Designing a Helical Minibinder for a TtsA-like Glycoside Hydrolase

The target, a TtsA-like glycoside hydrolase family 108 domain-containing protein, presents a largely helical site where hydrophobic side chains lie among charged and polar ones. A binder must cover the nonpolar surface while leaving the neighbouring charges with either water or a suitable partner. The starting design is a minibinder of 75 residues.

Target sequence: MAYFGDAFKKLSIKEGGYVNDKDDAGGETYRGISRKYNPTWQGWTMIDSYKKHYIVGSKEFKSKLDNDVQLQKLVWEKYKIDYWDVFELDDFNSQRVAEQLFDTNVNCGQVAAIKMAQRVLGLKETGRWNLDLLNKLIEIKD

Starting binder sequence: MKPPEEMTVEELQRERAELRVFYAAAMRRYRAVQRALARDPGNAELQAVEAFLNALLEVLSENLQAVNDELARRA

Here is the predicted structure of the unmutated complex.
Amino acid sequence: MAYFGDAFKKLSIKEGGYVNDKDDAGGETYRGISRKYNPTWQGWTMIDSYKKHYIVGSKEFKSKLDNDVQLQKLVWEKYKIDYWDVFELDDFNSQRVAEQLFDTNVNCGQVAAIKMAQRVLGLKETGRWNLDLLNKLIEIKD
Amino acid sequence: MKPPEEMTVEELQRERAELRVFYAAAMRRYRAVQRALARDPGNAELQAVEAFLNALLEVLSENLQAVNDELARRA
Repeated sequence: MAYFGDAFKKLSIKEGGYVNDKDDAGGETYRGISRKYNPTWQGWTMIDSYKKHYIVGSKEFKSKLDNDVQLQKLVWEKYKIDYWDVFELDDFNSQRVAEQLFDTNVNCGQVAAIKMAQRVLGLKETGRWNLDLLNKLIEIKD
Repeated sequence: MKPPEEMTVEELQRERAELRVFYAAAMRRYRAVQRALARDPGNAELQAVEAFLNALLEVLSENLQAVNDELARRA
């Protein structure tokens, strides 16, 4: 059984908390979650509320966001749902293999992560997740 | 990544930049695992992680080549 909490702590999220650099292709982001690609994420409602009371981008604004326990829970849940649960990584016997799939999904996208796994297993590189792929990956042991 | 022929030039340039960053990070991790394997060559988990990282580097290289080829075609 692999543990998301351990993987999330190890994930090299070098991105600062709140960023809204117009030269950054990702635009407005919070801990790597882009508003452009995640416009309905509930965390944006919370962040927008803070904009009414604090100067956007200020140290105080960033500190308020980073110390908001509910916002951090929403970040944690977003990563688990989008990048971990889609591969059913809880069921893996190897923590390191699960973390590799998770990291690749976060940084390179789901298709790249699937093709990586398919190539290792000698399967046709469809880029599509399926039960046969899952069952083979689960069998990989520490 | 959607097919490069379906991307705008701006999207292709952004994808190329991202792929280069991911490749460099994957290469650093790959080399670190290789060093760990040199110290513990029979470690089955490290062997598996190395295989995954090698496959990742190949996938990223192929994606980068596809983006570069499409940018060249539009030049």

The binder's second helix supplies most of the initial interface, laying Val49, Phe52, Leu53, Ala55, Leu56, Val59 and Leu60 against the target. On the same helix, Glu45 pairs with target Arg96, while Glu58 and Glu62 pair with target Arg119. The first helix contributes Phe22 and Arg29.

All structures here, and all judgments of whether binding rises, falls or holds, are computed rather than measured. Each mutant is made from and compared with the baseline, the best design up to that point. Substitutions are always in the binder.

1. As a variant of the starting design, the mutant with glutamate 45 to threonine and alanine 55 to aspartate is predicted to be a far weaker binder. Glu45 had paired with target Arg96, and Ala55 had rested against target Met116 and Arg119. The mutant has no reliably modelled binding position. Both new residues favor helices less, and aspartate brings charge beside a methionine, but neither can be blamed individually. Both are discarded.

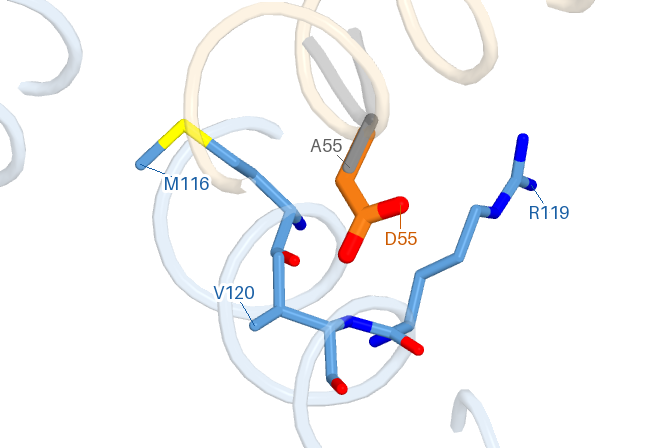
Alanine 55 to aspartate, overlaid on the earlier design's pose near target Met116, Arg119 and Val120, with the old side chain gray, the new one orange and target residues blue. Dashes in these pictures mark polar contacts in a single prediction; the text goes by what most predictions agree on, which may be fewer bonds.

2. Bearing the methionine 1 to glutamate substitution, the binder is predicted to bind much more strongly. Met1, in the terminal loop, had no consistent contact with the target, and Glu1 only grazes target Val111. So small a contact does not explain so large a gain. This mutant becomes the baseline.

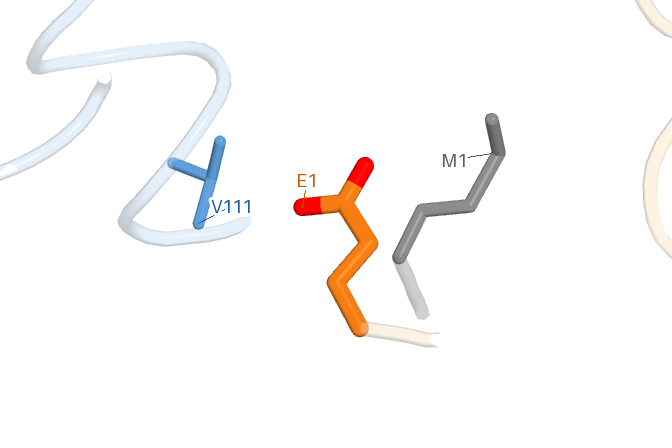
Methionine 1 to glutamate, with target Val111.

3. Expected effect on affinity, alanine 51 to arginine: essentially none. Either side chain merely brushes target Val120. This position on the second helix probably faces enough solvent to accommodate a long, charged residue. The baseline keeps Ala51.

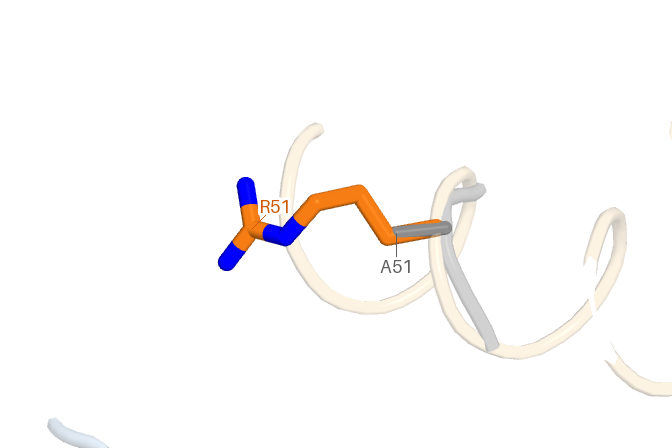
Alanine 51 to arginine, with no target residue near enough to draw.

4. As a variant of the baseline, the mutant with glutamate 1 to methionine and leucine 56 to isoleucine is predicted to bind far more weakly. Leu56 had lain against target Thr104 and Met116, and now no dependable pose emerges. Restoring Met1 gives up the earlier gain, but the starting design docked with Met1, so the lost pose points to Ile56. Its branch near the backbone may fit poorly here. Neither substitution is kept.

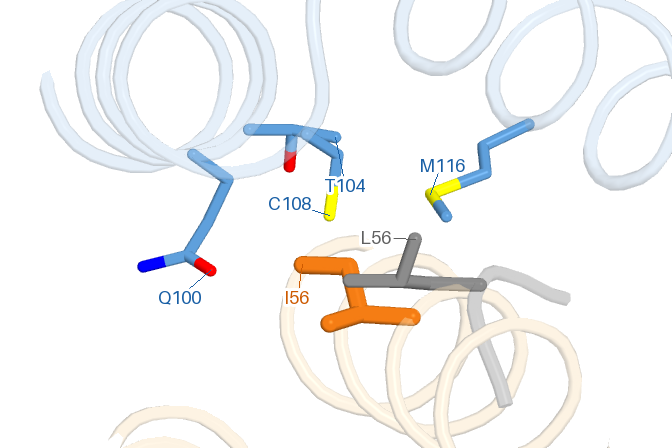
Leucine 56 to isoleucine, with target Gln100, Thr104, Cys108 and Met116.

5. Bearing the phenylalanine 22 to alanine and phenylalanine 52 to leucine substitutions, the binder is expected to bind much more strongly. Ala22 only skims target Asn107 and Cys108, which Phe22 had covered. Leu52 retains target Val97, Gln100, Met116 and Val120 but no longer reaches Ala117, Leu137 or Ile140. Meanwhile, binder Arg29, Glu45 and Val49 gain packing against target Asp103, Ser94 and Val97, respectively. Smaller side chains may let the helices settle better, although this mutant cannot divide the credit. Both substitutions enter the baseline.

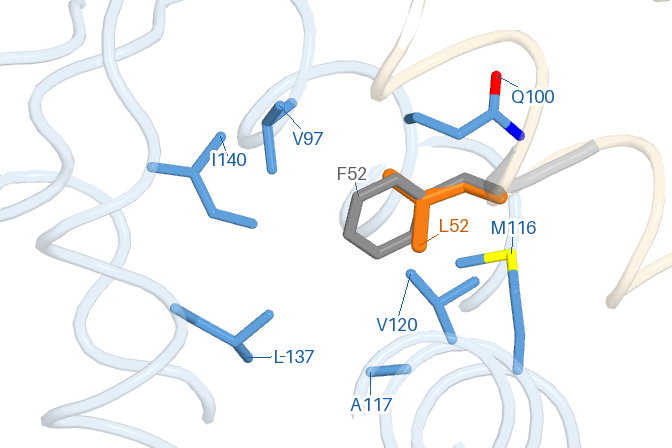
Phenylalanine 52 to leucine, with target Val97, Gln100, Met116, Ala117, Val120, Leu137 and Ile140.

6. Predicted effect on affinity, alanine 22 to asparagine with leucine 52 to phenylalanine: detrimental. Asn22 forms a hydrogen bond to the backbone of target Asn107 and touches Cys108, while Phe52 again reaches target Ala117, Leu137 and Ile140. However, the packing just gained by binder Arg29, Glu45 and Val49 disappears. Local gains seem to be paid for elsewhere, and the baseline stands.

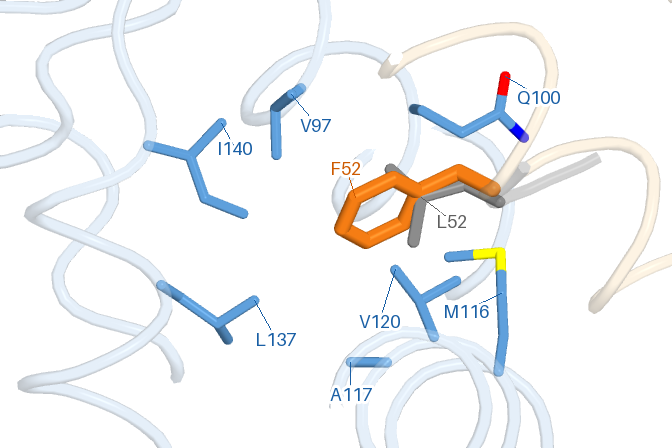
Leucine 52 to phenylalanine, among target residues including Val97, Met116, Leu137 and Ile140.

7. As a variant of the baseline, glutamate 45 to phenylalanine is a far weaker binder in the prediction. Glu45 had formed hydrogen bonds to target Ser94 and the backbone of Gln95 and Arg96, along with its salt bridge to Arg96. With Phe45, the binder cannot be placed with confidence. A rigid, nonpolar ring is probably too bulky for this polar corner. Glu45 stays.

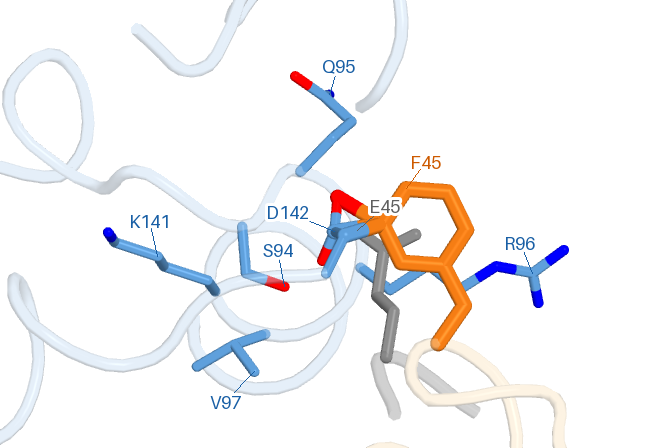
Glutamate 45 to phenylalanine, near target Ser94, Gln95, Arg96 and Asp142.

8. Bearing the proline 3 to threonine and leucine 52 to phenylalanine substitutions, the binder is predicted to bind much less strongly. Neither residue at loop position 3 engages the target consistently. Phe52 extends toward target Leu137 and Ile140 but loses Gln100, and binder Glu45, Leu46 and Val49 lose packing against target Ser94, Arg96 and Val97. That end of the helix may sit less well, though each substitution's share is uncertain. Both are dropped.

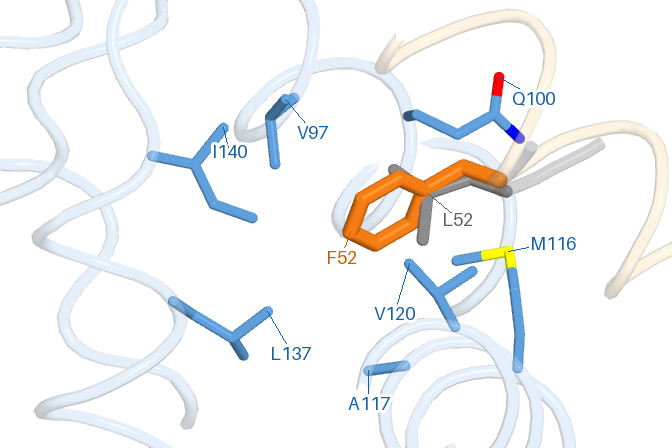
Leucine 52 to phenylalanine, with target residues including Val97, Met116, Val120 and Ile140.

9. Computed effect on affinity, leucine 56 to valine: strongly detrimental. Leu56 had spanned target Thr104, Cys108 and Met116, whereas the mutant yields no trustworthy complex. Valine is shorter and, like isoleucine, branches at the beta carbon. Taken together, the two results suggest that this position needs leucine's shape as well as its hydrophobicity. Leu56 is retained.

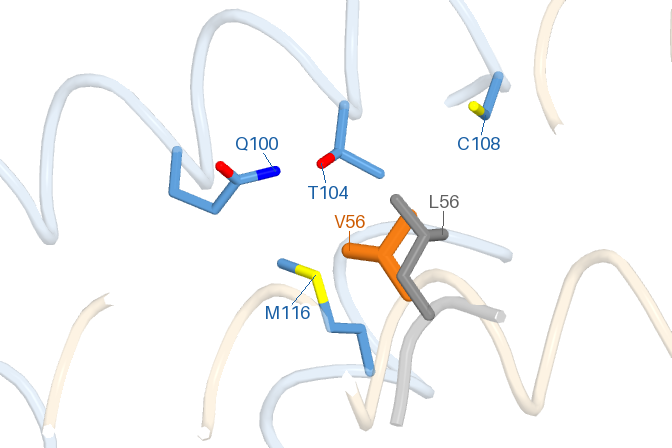
Leucine 56 to valine, overlaid on the earlier design's pose, with target Gln100, Thr104, Cys108 and Met116.

10. As a variant of the baseline, valine 49 to methionine is predicted to be a much weaker binder. Val49 had nestled against target Arg96 and Val97. Met49 keeps Arg96 but trades Val97 for the polar Gln100. Binder Glu45 also loses its hold on target Ser94, and binder Arg29 its packing against target Asp103. The longer side chain plausibly disturbs the surrounding fit, and it is not adopted.

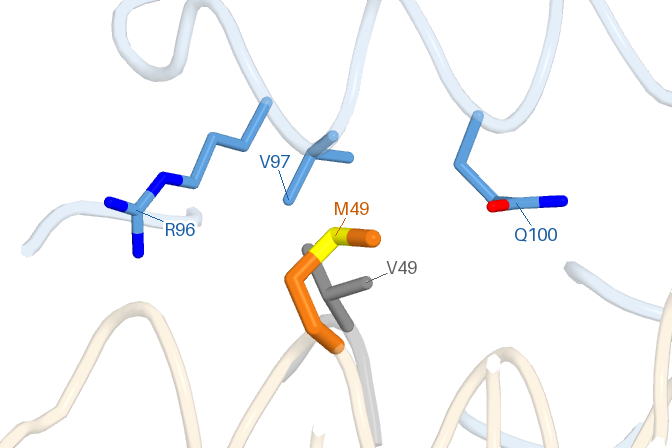
Valine 49 to methionine, with target Arg96, Val97 and Gln100.

11. Bearing the alanine 48 to isoleucine and leucine 52 to phenylalanine substitutions, the binder is expected to bind with about the same strength. Ala48 had scarcely reached target Val97 and Ile140. Ile48 now rests against Ile140, and Phe52 recovers its wider hydrophobic footprint. Binder Glu45 loses its contacts with target Ser94, and binder Arg29 its packing against target Asp103. Gains and losses may cancel, and the baseline is unchanged.

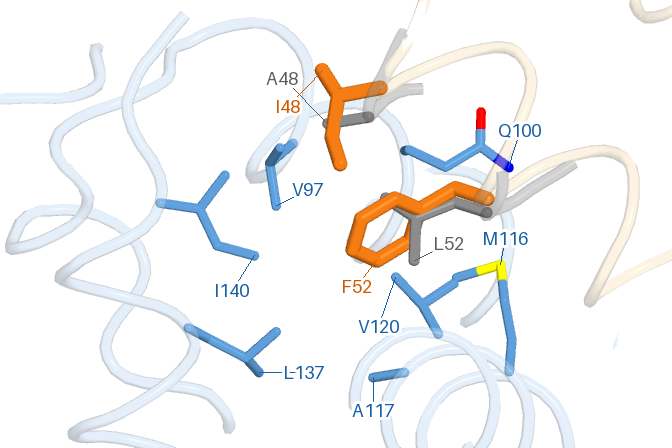
Leucine 52 to phenylalanine and alanine 48 to isoleucine, with target residues including Val97, Met116, Val120 and Ile140.

12. Predicted effect on affinity, leucine 52 to phenylalanine alone: detrimental. The ring adds contacts with target Ala117, Leu137 and Ile140, but binder Glu45, Val49 and Ala51 lose packing against target Ser94, Val97 and Val120. This mutant isolates a preference for leucine, probably because the larger residue shifts its neighbours. Mutant 11 suggests that the cost depends on those neighbours. Leu52 stays.

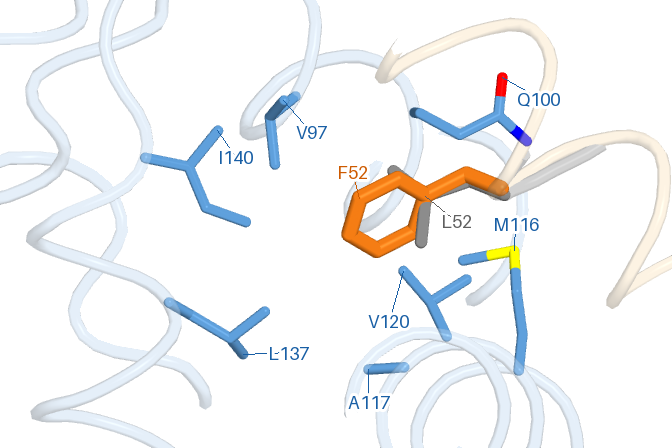
Leucine 52 to phenylalanine, with target Val97, Gln100, Met116, Ala117, Val120, Leu137 and Ile140.

13. As a variant of the baseline, glutamate 18 to serine is predicted to be an about equally effective binder. Neither side chain at this position on the first helix makes lasting contact with the target, so the charge appears dispensable for binding. The baseline keeps Glu18.

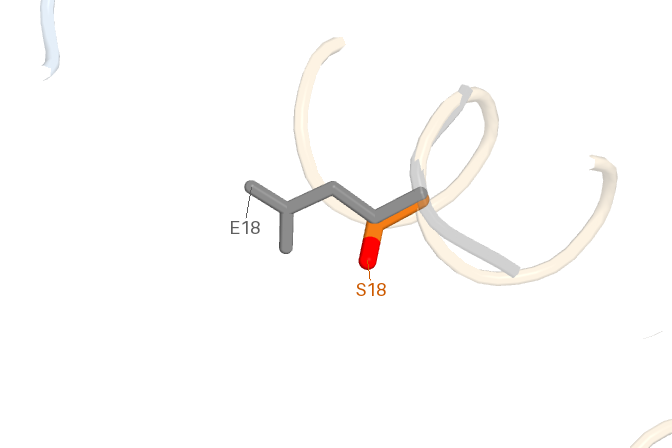
Glutamate 18 to serine, with no target residue close enough to show.

14. Bearing the glutamate 45 to phenylalanine and leucine 46 to alanine substitutions, the binder is modelled as binding far less strongly. Both original residues had contacted target Arg96, and without them no credible pose is found. Phe45 alone had this effect, so shrinking its neighbour offers no rescue, and the separate effect of Ala46 is unknown. Neither is carried forward.

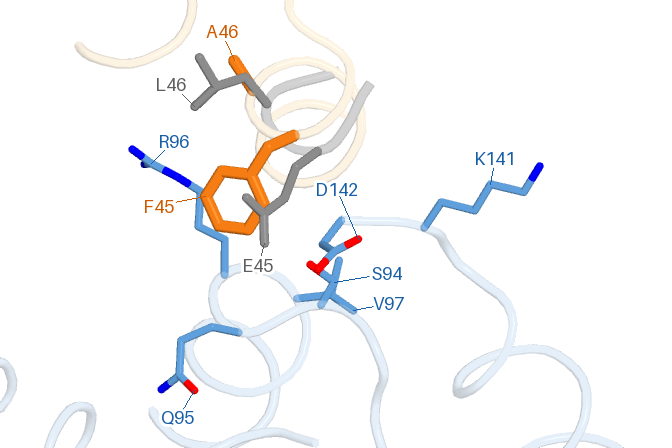
Glutamate 45 to phenylalanine and leucine 46 to alanine, overlaid on the earlier design's pose near target Ser94, Arg96 and Asp142.

15. Expected effect on affinity, glutamate 58 to proline: strongly detrimental. Pro58 still touches target Arg119 but cannot form the salt bridge that Glu58 supplied. Proline also lacks the amide hydrogen needed within a helix, so lost charge and a distorted backbone may both contribute. Glu58 remains.

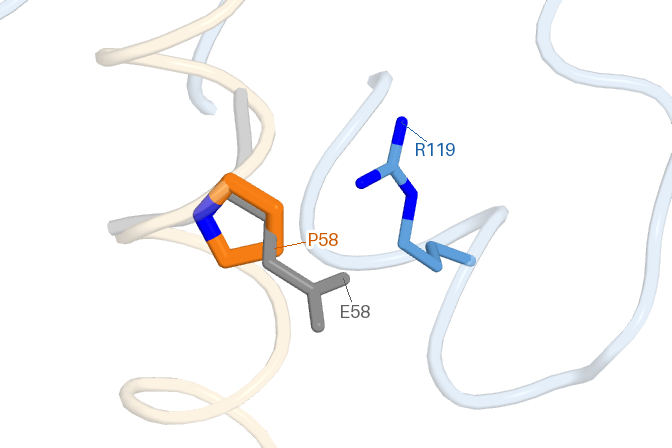
Glutamate 58 to proline, with target Arg119.

16. As a variant of the baseline, alanine 48 to isoleucine is predicted to bind about equally well. A glancing approach to target Val97 and Ile140 becomes a fuller contact with Ile140. There is evidently room for a larger hydrophobic group, but filling it brings no clear benefit. Ala48 is kept.

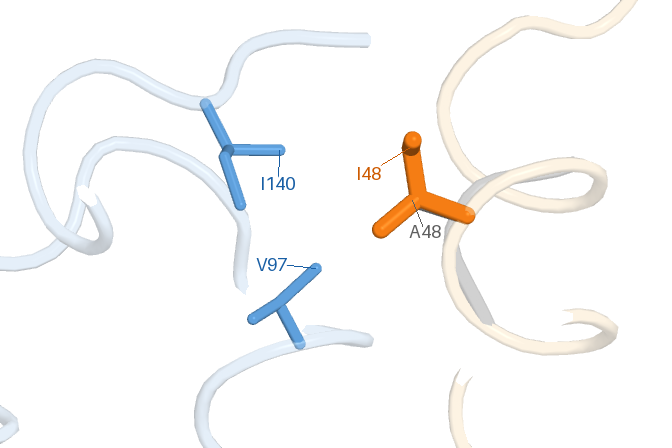
Alanine 48 to isoleucine, with target Val97 and Ile140.

17. Bearing the alanine 22 to asparagine and alanine 48 to isoleucine substitutions, the binder is expected to bind with roughly unchanged strength. Asn22 again bonds to the backbone of target Asn107 and touches Cys108, and Ile48 meets target Ile140. Binder Glu45 and Val49 lose packing against target Ser94 and Val97. Since Ile48 alone was neutral, Asn22 appears to add little. Neither enters the baseline.

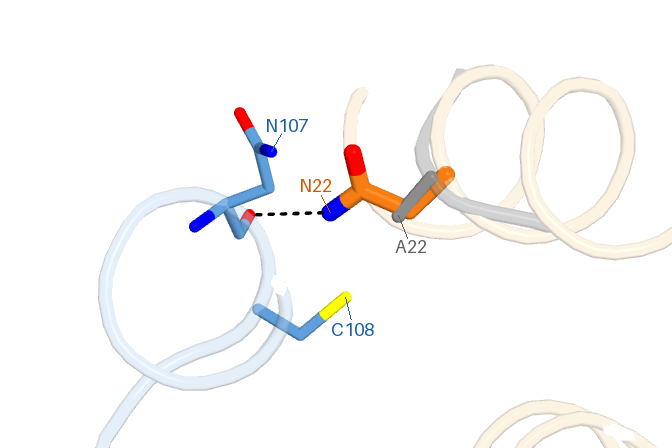
Alanine 22 to asparagine, with target Asn107 and Cys108.

18. Predicted effect on affinity, glutamate 62 to glutamine: strongly detrimental. Glu62 had formed a salt bridge with target Arg119 while lying near the similarly charged target Glu125. Gln62 removes that potential repulsion but offers Arg119 only a hydrogen bond. Because the two side chains are nearly the same size, the result suggests that the charge pair is worth more than the repulsion costs. Glu62 stays.

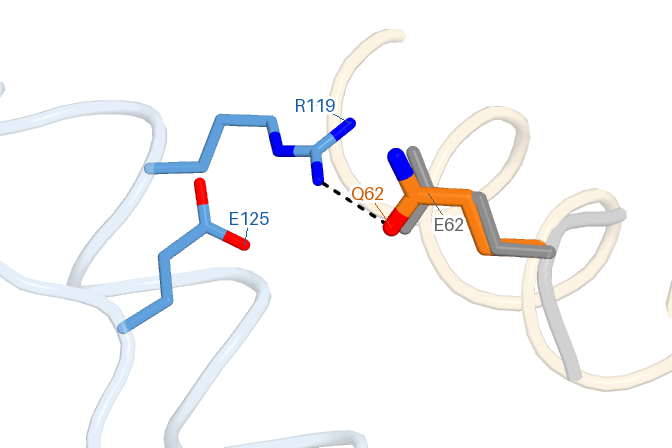
Glutamate 62 to glutamine, with target Arg119 and Glu125.

19. As a variant of the baseline, glutamate 45 to alanine is predicted to be a comparably effective binder. Ala45 still touches target Arg96 and Asp142 but gives up the salt bridge and hydrogen bonds. Nearby, binder Ala48 gains target Ile140, binder Leu52 exchanges target Val97 for Ala117, and binder Arg29 loses packing against target Asp103. The polar network thus appears dispensable, and the harm from phenylalanine more likely reflects bulk. The baseline retains Glu45.

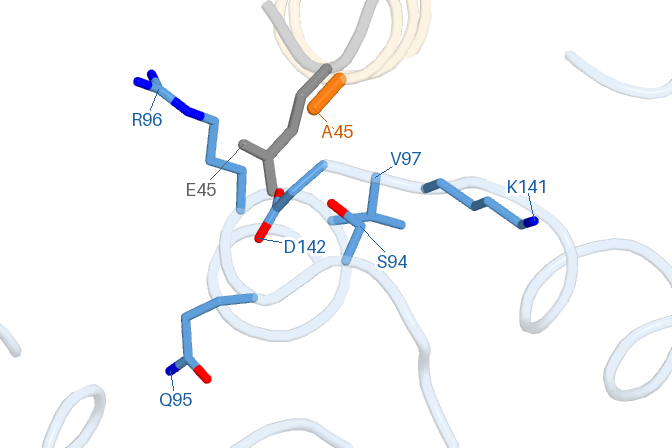
Glutamate 45 to alanine, near target Ser94, Gln95, Arg96 and Asp142.

The best design overall is mutant 5, which carries methionine 1 to glutamate, phenylalanine 22 to alanine and phenylalanine 52 to leucine. It is predicted to bind far more strongly than the starting design, with a confidently modelled interface.

Final binder sequence: EKPPEEMTVEELQRERAELRVAYAAAMRRYRAVQRALARDPGNAELQAVEALLNALLEVLSENLQAVNDELARRA

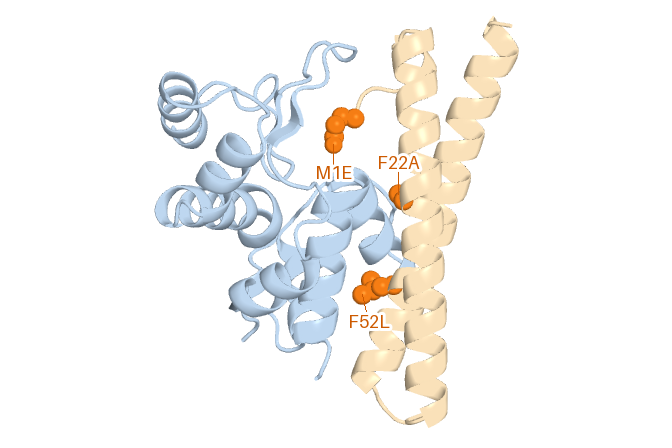
The final complex, with the target pale blue, the binder pale orange and side chains that differ from the start as orange spheres.

For this target, the predictions favor a helix with closely fitted aliphatic side chains: Val49 against target Arg96 and Val97, Leu52 against target Val97, Gln100, Met116 and Val120, and Leu56 against target Thr104, Cys108 and Met116. They also favor glutamates at 58 and 62 facing target Arg119, with the clearer evidence for charge at 62. Binder Arg29, Leu53, Val59 and Leu60 add contacts but were never varied. Glu1 is favored for reasons the contacts leave unclear.

Position 45 accepts glutamate or alanine, position 22 can be small, and positions 18, 48 and 51 tolerate the replacements tried. The predictions disfavor an aromatic ring at 45 and usually at 52, methionine at 49, beta branching at 56, proline at 58, a neutral amide at 62, and the combination of Thr45 with Asp55. Throughout, they favor a side chain that lets its neighbours stay seated over one that simply touches more of the target.